# Side-chain variants of a minibinder against a UspA-like protein

An arginine near the end of a helix was the most distinctive residue of the binding site on the universal stress protein UspA-like protein from Halococcus thailandensis. A 66-residue minibinder was varied against this site. All structures and binding effects described here were computed, and none was measured.

Target sequence: MGALGGVADDLLIPTDGSEPAAAAVSHGIAIAEAIGARIHAVNIIDADALAPTPEHTAPKKLLDRFEAEGERTTGEIATRATNAGVDVTTSVREGYPTRDLLAYADAHNIDLIAMGTTGQTNLNRYLLGSTAERVIRHAEVPVLAVNAKGSMKR

Starting binder: MKKKYRISIFFKATPYDRDYKLGFKVPAQYDIEIEDLQKYSEKQLEILESDPANKGFKGILIEQLN

Modelled complex:
């Protein structure tokens, strides 16, 4: 009884718009559909990517661009989830990816995190520095990490 | 159609583990062919979370190999 034991009512899918994240999205939606969970599609705009050199302040145009991209990528997840009959909510936040993803998980009682293993900043030489490894290390809930070669077909 | 995957299962390290400063035990790792990845993942999560002997379970990494 109960495929996930404690019943995963809320599933977190972080996304940065990369292709590895896309594969995790497809997989997370399939799991959520199978178990009846709601999806939280979350994008964390990396505050370090917005930090200019000391003589330059990040313009609002740059932040607006990242916010629009975050809304686009989380909106794509929402569309796919809705087409699969899965409840979904979206959030775009400025912050620090690992820290604020975990804070979101705690604040929203997330039961499972489904994520890609390589974001845009993952370095092959530092296996222990991947975002997925950091999330698995610090999360208080299980993490399903997928190293993608493609997305599921519709 | 079956695809080949590498599975890594992570558990929380104890102070006596070689990798303690990294937060994980050495991951259990194996390669397997899977036809329905979603069913596999769902079953593995159920087993790992439901058994008290799997205390310290932190996550599963799935890597597609082909």
């Amino acid at each position: 009884m109960g495929a996930l034991g404690g019943v995963a009512d809320d599933l977190l899918i972080p996304t940065d718009g990369s292709e590895p994240a896309a594969a995790a999205v497809s997989h997370g939606i399939a799991i959520a559909e199978a178990i009846g969970a709601r999806i939280h599609a979350v994008n964390i705009i990396d505050a370090d990517a917005l930090a200019p050199t000391p003589e330059h302040t990040a313009p609002k145009k740059l932040l607006d661009r990242f916010e629009a991209e975050g809304e686009r990528t989380t909106g794509e997840i929402a569309t796919r989830a809705t087409n699969a009959g899965v409840d979904v909510t979206t959030s775009v936040r400025e912050g620090y990816p690992t820290r604020d993803l975990l804070a979101y998980a705690d604040a929203h009682n997330i039961d499972l995190i489904a994520m890609g293993t390589t974001g845009q900043t993952n370095l092959n030489r530092y296996l222990l520095g991947s975002t997925a490894e950091r999330v698995i290390r610090h999360a208080e809930v299980p993490v399903l990490a997928v190293n993608a070669k493609g997305s599921m077909k519709r | 159609m079956k695809k080949k995957y590498r599975i890594s299962i992570f558990f929380k390290a104890t102070p006596y583990d070689r990798d303690y400063k990294l937060g994980f035990k050495v991951p259990a790792q194996y390669d397997i062919e899977i036809e329905d990845l979603q069913k596999y993942s769902e079953k593995q999560l159920e087993i790992l979370e439901s058994d008290p002997a799997n205390k310290g379970f932190k996550g599963i990494l799935i890597e597609q190999l082909n």

In the starting model, that arginine, target R137, met binder L22, F24 and K58. The binder's third strand paired with the target strand running from V143 to N147, while its first helix lay across target A3, L4, H27, A30 and P142. Each candidate was made from, and compared with, the best design up to that point, called the parent.

## K58S

K58S was predicted to weaken binding to the target. From the binder's third strand, K58 had packed against target I136 and R137 and hydrogen-bonded to the backbone of I136, R137 and A139. Lysine suits the exposed carbonyls at the end of a helix, and serine was probably too short to reach them. The candidate could not be placed reliably on the target, and lysine was retained.

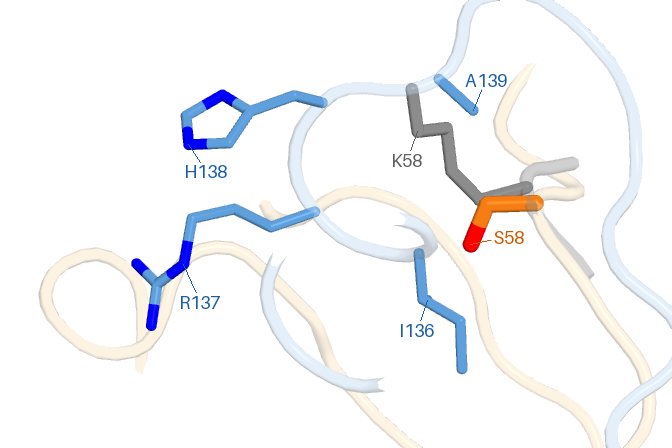
K58S beside target I136, R137, H138 and A139, with the old side chain in gray, the new one in orange and target residues in blue. Dashes in these pictures mark polar contacts in a single prediction; some don't hold up in repeat predictions, and the text doesn't count them.

## E46I

Variant E46I behaved in the model as a compromised binder and was dropped. E46, on the binder's first helix, had rested against target A3. With isoleucine there was no dependable binding geometry, so the cause remained uncertain, although a β-branched side chain may have suited this stretch of helix less well.

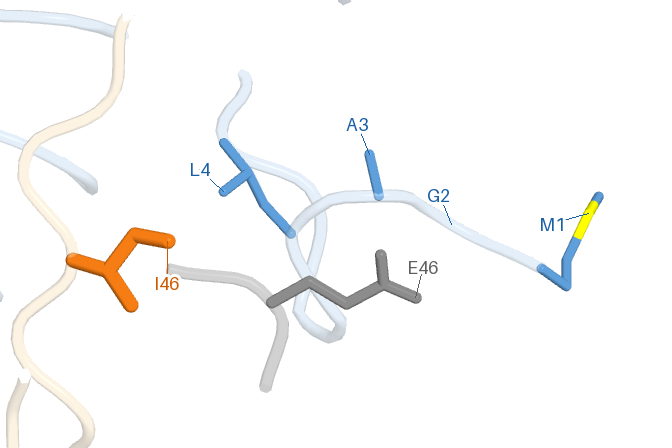
E46I laid onto the parent's pose, near target M1, G2, A3 and L4.

## L37F

L37F was expected to render the binder less sticky toward the target. Binder L37, also on the first helix, had packed against target H27, whereas the candidate found no convincing position. The larger, rigid phenyl ring perhaps fitted poorly against the histidine. Leucine stayed.

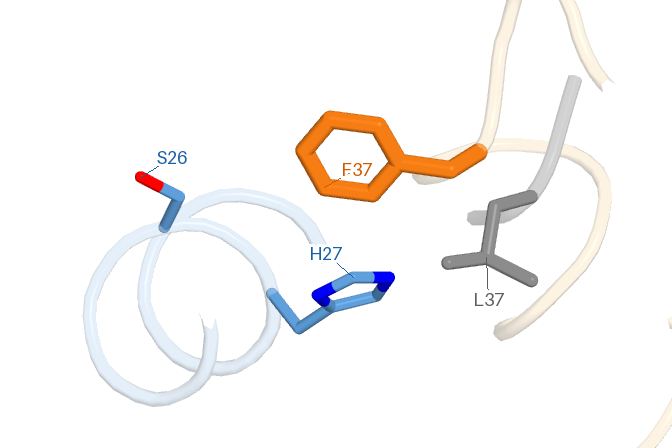
L37F beside target S26 and H27.

## L65Y

Carrying L65Y, the modelled complex appeared less stable than that of the parent. Binder L65, in the terminal loop, had hydrogen-bonded through its backbone to target K149. That bond needed no particular side chain, so it did not explain the loss, and the candidate's placement was too uncertain to help. The mutation was discarded.

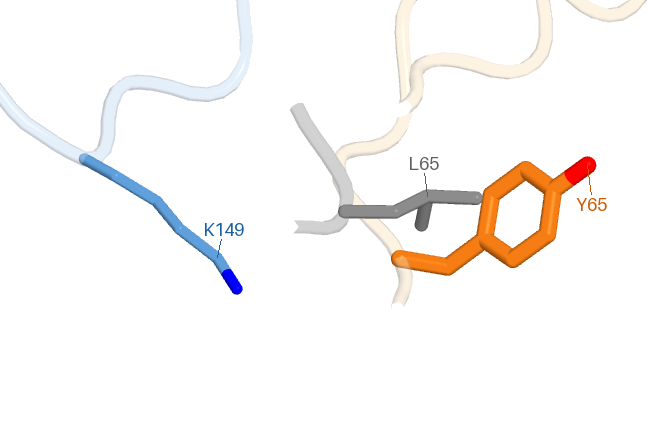
L65Y superimposed on the parent's pose, near target K149.

## E42R

E42R strengthened predicted binding, and this candidate became the parent. On the binder's first helix, glutamate had only grazed target L4, A34 and I35, and arginine likewise just brushed L4 and A34. These contacts did not account for the gain. Because the target is rich in acidic residues, exchanging a negative charge for a positive one may have helped electrostatically.

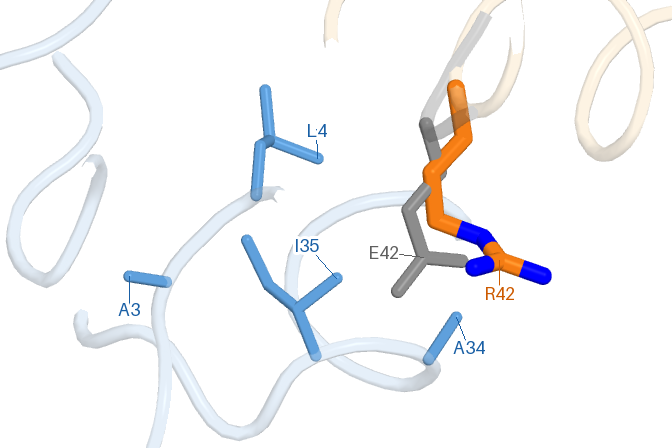
E42R with target A3, L4, A34 and I35.

## G59Y

G59Y was computed to give a severely compromised binder and was rejected. Binder G59 lay in the third strand, in faint contact with target V143 and between K58 and I60, both of which bonded to the target's backbone. No reliable complex emerged with tyrosine. A bulky ring here probably crowded the target and disturbed the strand pairing.

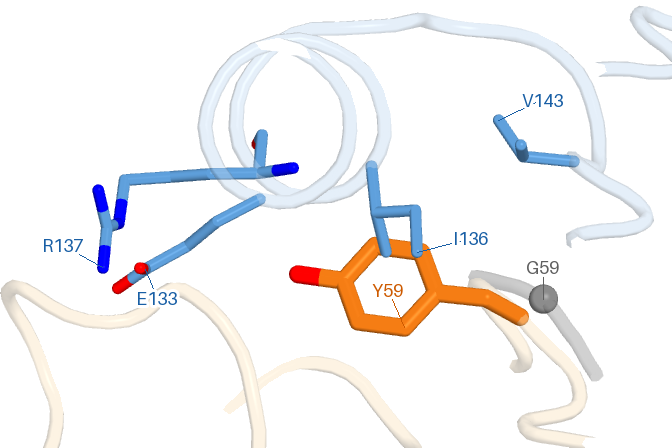
G59Y laid onto the parent's pose, among target E133, I136, R137 and V143.

## F10P

F10P made the binder far less sticky in the prediction. F10 had reached from the binder's first strand to target I136, but the proline candidate had no credible bound arrangement. Proline removes both the aromatic ring and a backbone hydrogen-bond donor, so it may have damaged the binder's own sheet as well as the contact. The parent was kept.

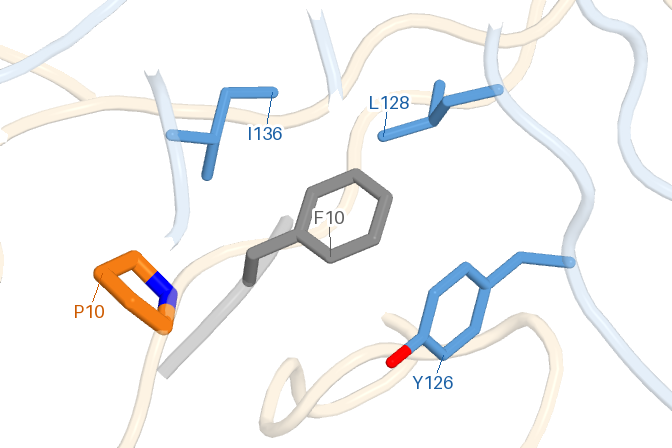
F10P superimposed on the parent's pose, near target Y126, L128 and I136.

## L65I

With L65I, the computed complex appeared about as stable as before. In this parent, binder L65 had no persistent contact with the target, and isoleucine merely skimmed target K149. A conservative exchange at the rim of the interface seemed to matter little, and it was not carried forward.

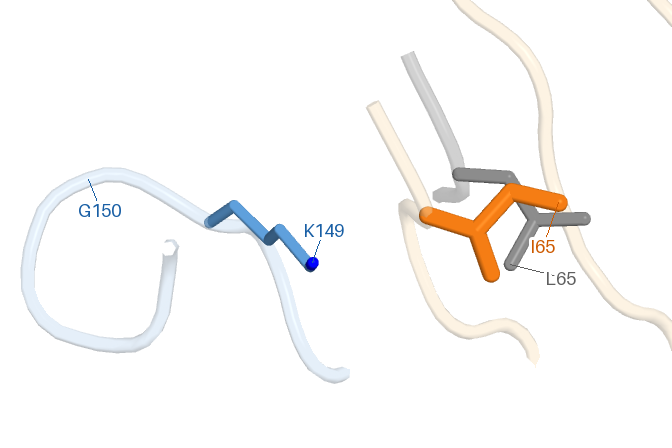
L65I beside target K149 and G150.

## E63H+L65D

E63H+L65D was predicted to weaken binding greatly. Binder E63, in the third strand, had lightly touched target Q120, T121 and N147, while L65 had no lasting partner. The candidate could not be positioned with confidence and was set aside. Such sparse contacts did not explain so large a loss, and neither mutation could be blamed alone.

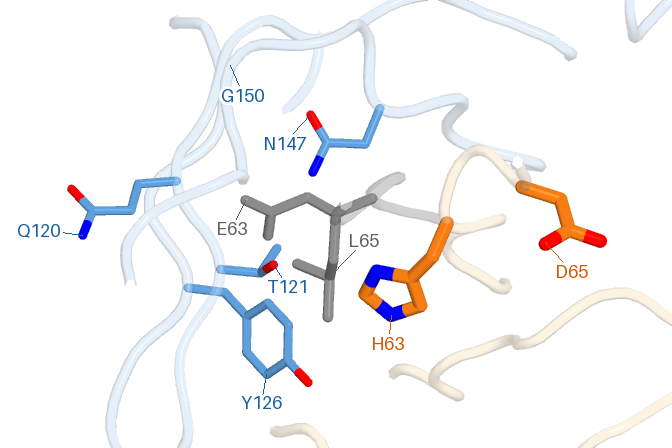
E63H+L65D with target Q120, T121, Y126, N147 and G150.

## K58M

Variant K58M was modelled as a much poorer binder, with no well-defined position on the target. Methionine approaches lysine in length and could in principle still have packed against target I136 and R137, but it cannot donate hydrogen bonds to their backbone or to that of A139. Together with K58S, this suggested that the charged amino group mattered in addition to reach. K58 remained.

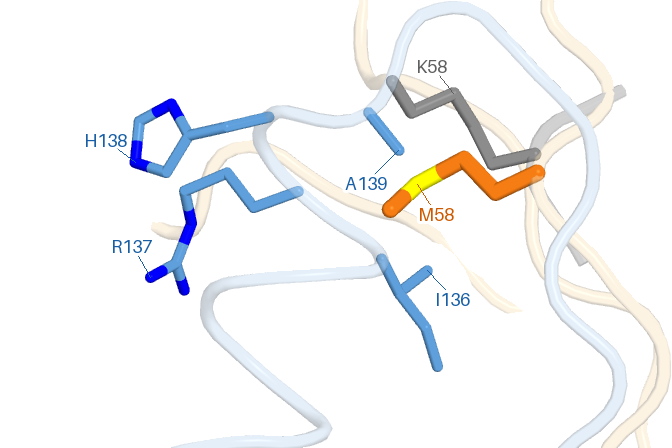
K58M laid onto the parent's pose, beside target I136, R137, H138 and A139.

## S41A

S41A left the binder less sticky toward the target in the model and was not adopted. Binder S41, on the first helix, had hydrogen-bonded to target H27. Alanine is well suited to helices but lacks the hydroxyl, so loss of that bond was the likeliest cause, although no trustworthy complex was available to confirm it.

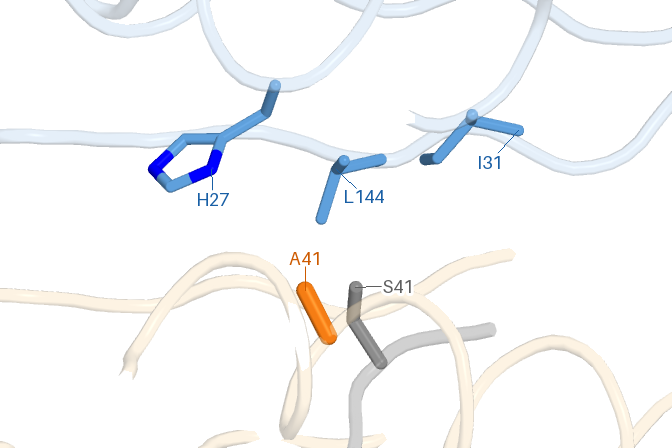
S41A with target H27, I31 and L144.

## G23S+G59A

Carrying G23S+G59A, the predicted complex appeared far less stable, and both glycines were retained. Binder G23, in a loop, had made glancing contact with target R137, as G59 had with target V143. The candidate's binding mode was unresolved. Glycine permits close approaches and unusual backbone angles, which either mutation could have prevented. The G59Y result cast suspicion on position 59, but the two effects were not separated.

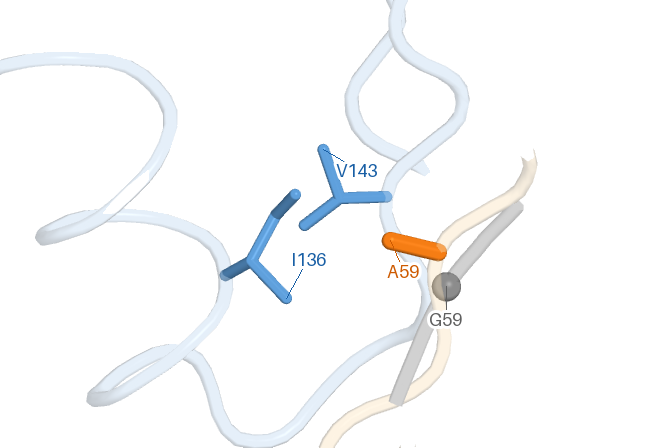
G59A superimposed on the parent's pose, near target I136 and V143.

## E49T

E49T greatly strengthened predicted binding and joined E42R in the parent. From the binder's first helix, glutamate had leaned on target P142. Threonine instead packed against target L4 and hydrogen-bonded to its backbone. With a hydroxyl and a methyl group on one short side chain, it plausibly suited both the polar and the nonpolar parts of the target's N-terminal loop. Elsewhere, binder F24 gained contact with target E133, and binder P27 lost contact with target Y126.

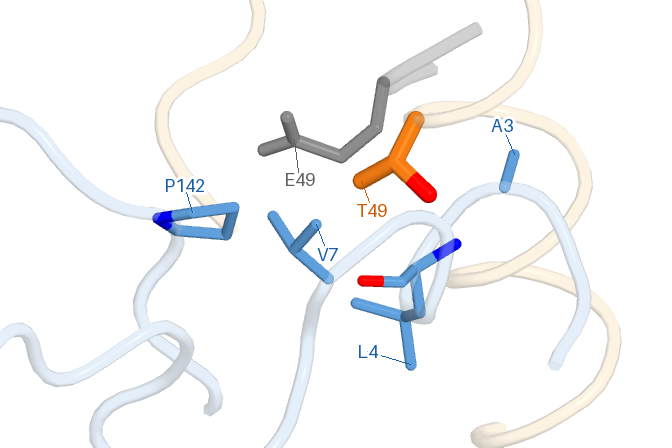
E49T with target A3, L4, V7 and P142.

## R18G+L37N

Variant R18G+L37N behaved as a badly compromised binder in the prediction and was rejected. Binder loop position 18 had no consistent target contact before or after, whereas N37 gave up leucine's packing against target H27. The binder shifted, bringing its Y5 and Y40 to target H27 and its F24 to target I136. Meanwhile, binder Q38, R42 and L45 parted from target A30, A34 and L112, respectively. Losing the nonpolar side chain at position 37 may have unseated the helix, though the new glycine could also have loosened the fold.

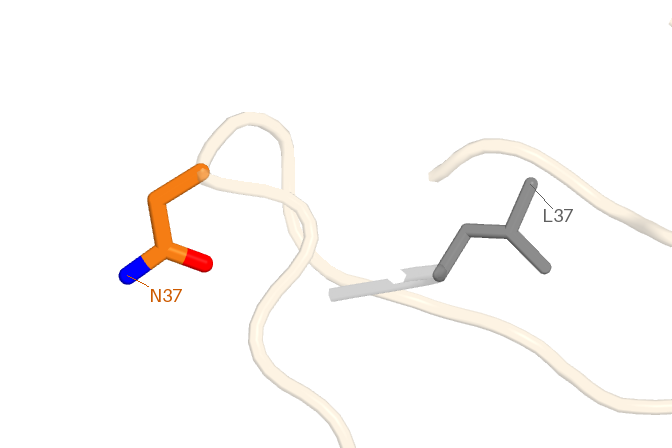
L37N with the parent laid onto the new pose, where no target residue was near enough to draw.

## I60F

I60F was expected to make the binder less sticky. In the third strand, phenylalanine preserved the backbone bonds to target V143 and A145 and added packing against L144, while binder F24 gained contact with target I136. The contacts therefore left the loss unexplained, although the ring may have been awkward to accommodate. Isoleucine was kept.

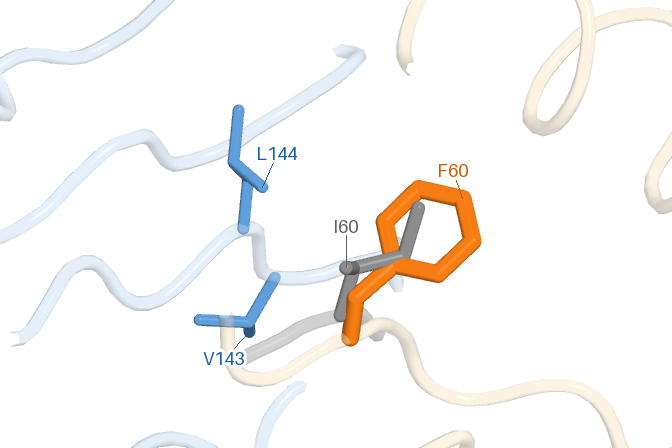
I60F beside target V143 and L144.

## R18K+I62V

With R18K+I62V, the modelled complex appeared about as stable as that of the parent, which was retained. Binder position 18 still did not engage the target. In the third strand, V62 maintained the backbone bonds to target A145 and N147 but packed against V146 in place of L144. Binder F24 moved from target E133 to I136, binder F10 lost I136, and binder P27 regained target Y126. Both exchanges conserved side-chain character, and the intact strand pairing may explain why they were tolerated.

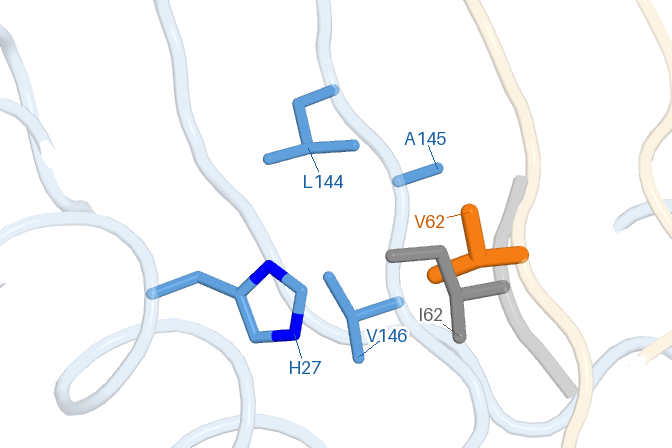
I62V with target H27, L144, A145 and V146.

## F10Y+L37I

F10Y+L37I was predicted to strengthen binding, and both mutations were carried forward. Where binder F10 had packed against target I136, Y10 hydrogen-bonded to the backbone of target R125, in a loop. Binder I37 preserved the packing against target H27. Binder F24 exchanged target E133 for I136, and binder P27 and Q38 gained contacts with target R125 and S26, respectively. The tyrosine hydroxyl offered a plausible source of the gain, but neither mutation was tested alone.

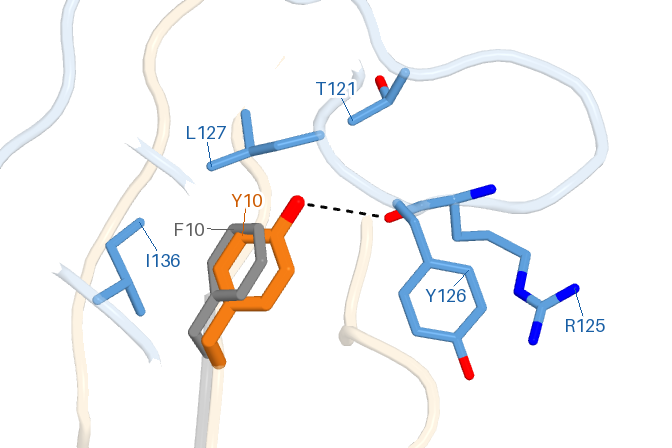
F10Y with target T121, R125, Y126, L127 and I136.

## F10Y+L37I+E42R+E49T

The best design overall carried F10Y+L37I+E42R+E49T and was predicted to bind far better than the starting binder.

Final binder: MKKKYRISIYFKATPYDRDYKLGFKVPAQYDIEIEDIQKYSRKQLEILTSDPANKGFKGILIEQLN

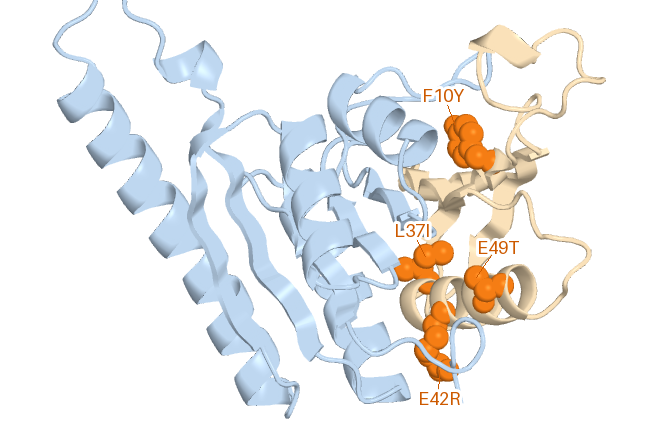
The whole final complex, with the target in pale blue, the binder in pale orange and side chains that differ from the start as orange spheres.

## What the predictions favored

The predictions favored a binder whose third strand paired with target V143, A145 and N147 through the backbone of positions 58, 60 and 62. Lysine was preferred at 58, apparently to bond with the target backbone around R137, and glycine at 59. Isoleucine outperformed phenylalanine at 60, while 62 seemed to accept isoleucine or valine. Nearby, binder F24 covered target I136 and R137, and position 10 favored an aromatic residue, with tyrosine reaching the backbone of target R125.

On the binder's first helix, the preferred partners for target H27 were a branched aliphatic residue at 37 and a hydrogen-bonding serine at 41. Binder L45 lay against target L4, L112 and L144. Arginine was favored over glutamate at 42 and packed against target I31 and A34 in the final model. Threonine was strongly favored at 49, although its contact with target L4 was not evident in that model. Removing glutamate was no general rule, since binder E46 fared better than isoleucine.

The predictions argued against proline at binder position 10, an uncharged residue at 58, alanine at 41, and the aromatic rings tried at 37, 59, 60 and 65. They also strongly disfavored E63H+L65D, G23S+G59A and R18G+L37N, each of which could be judged only as a pair.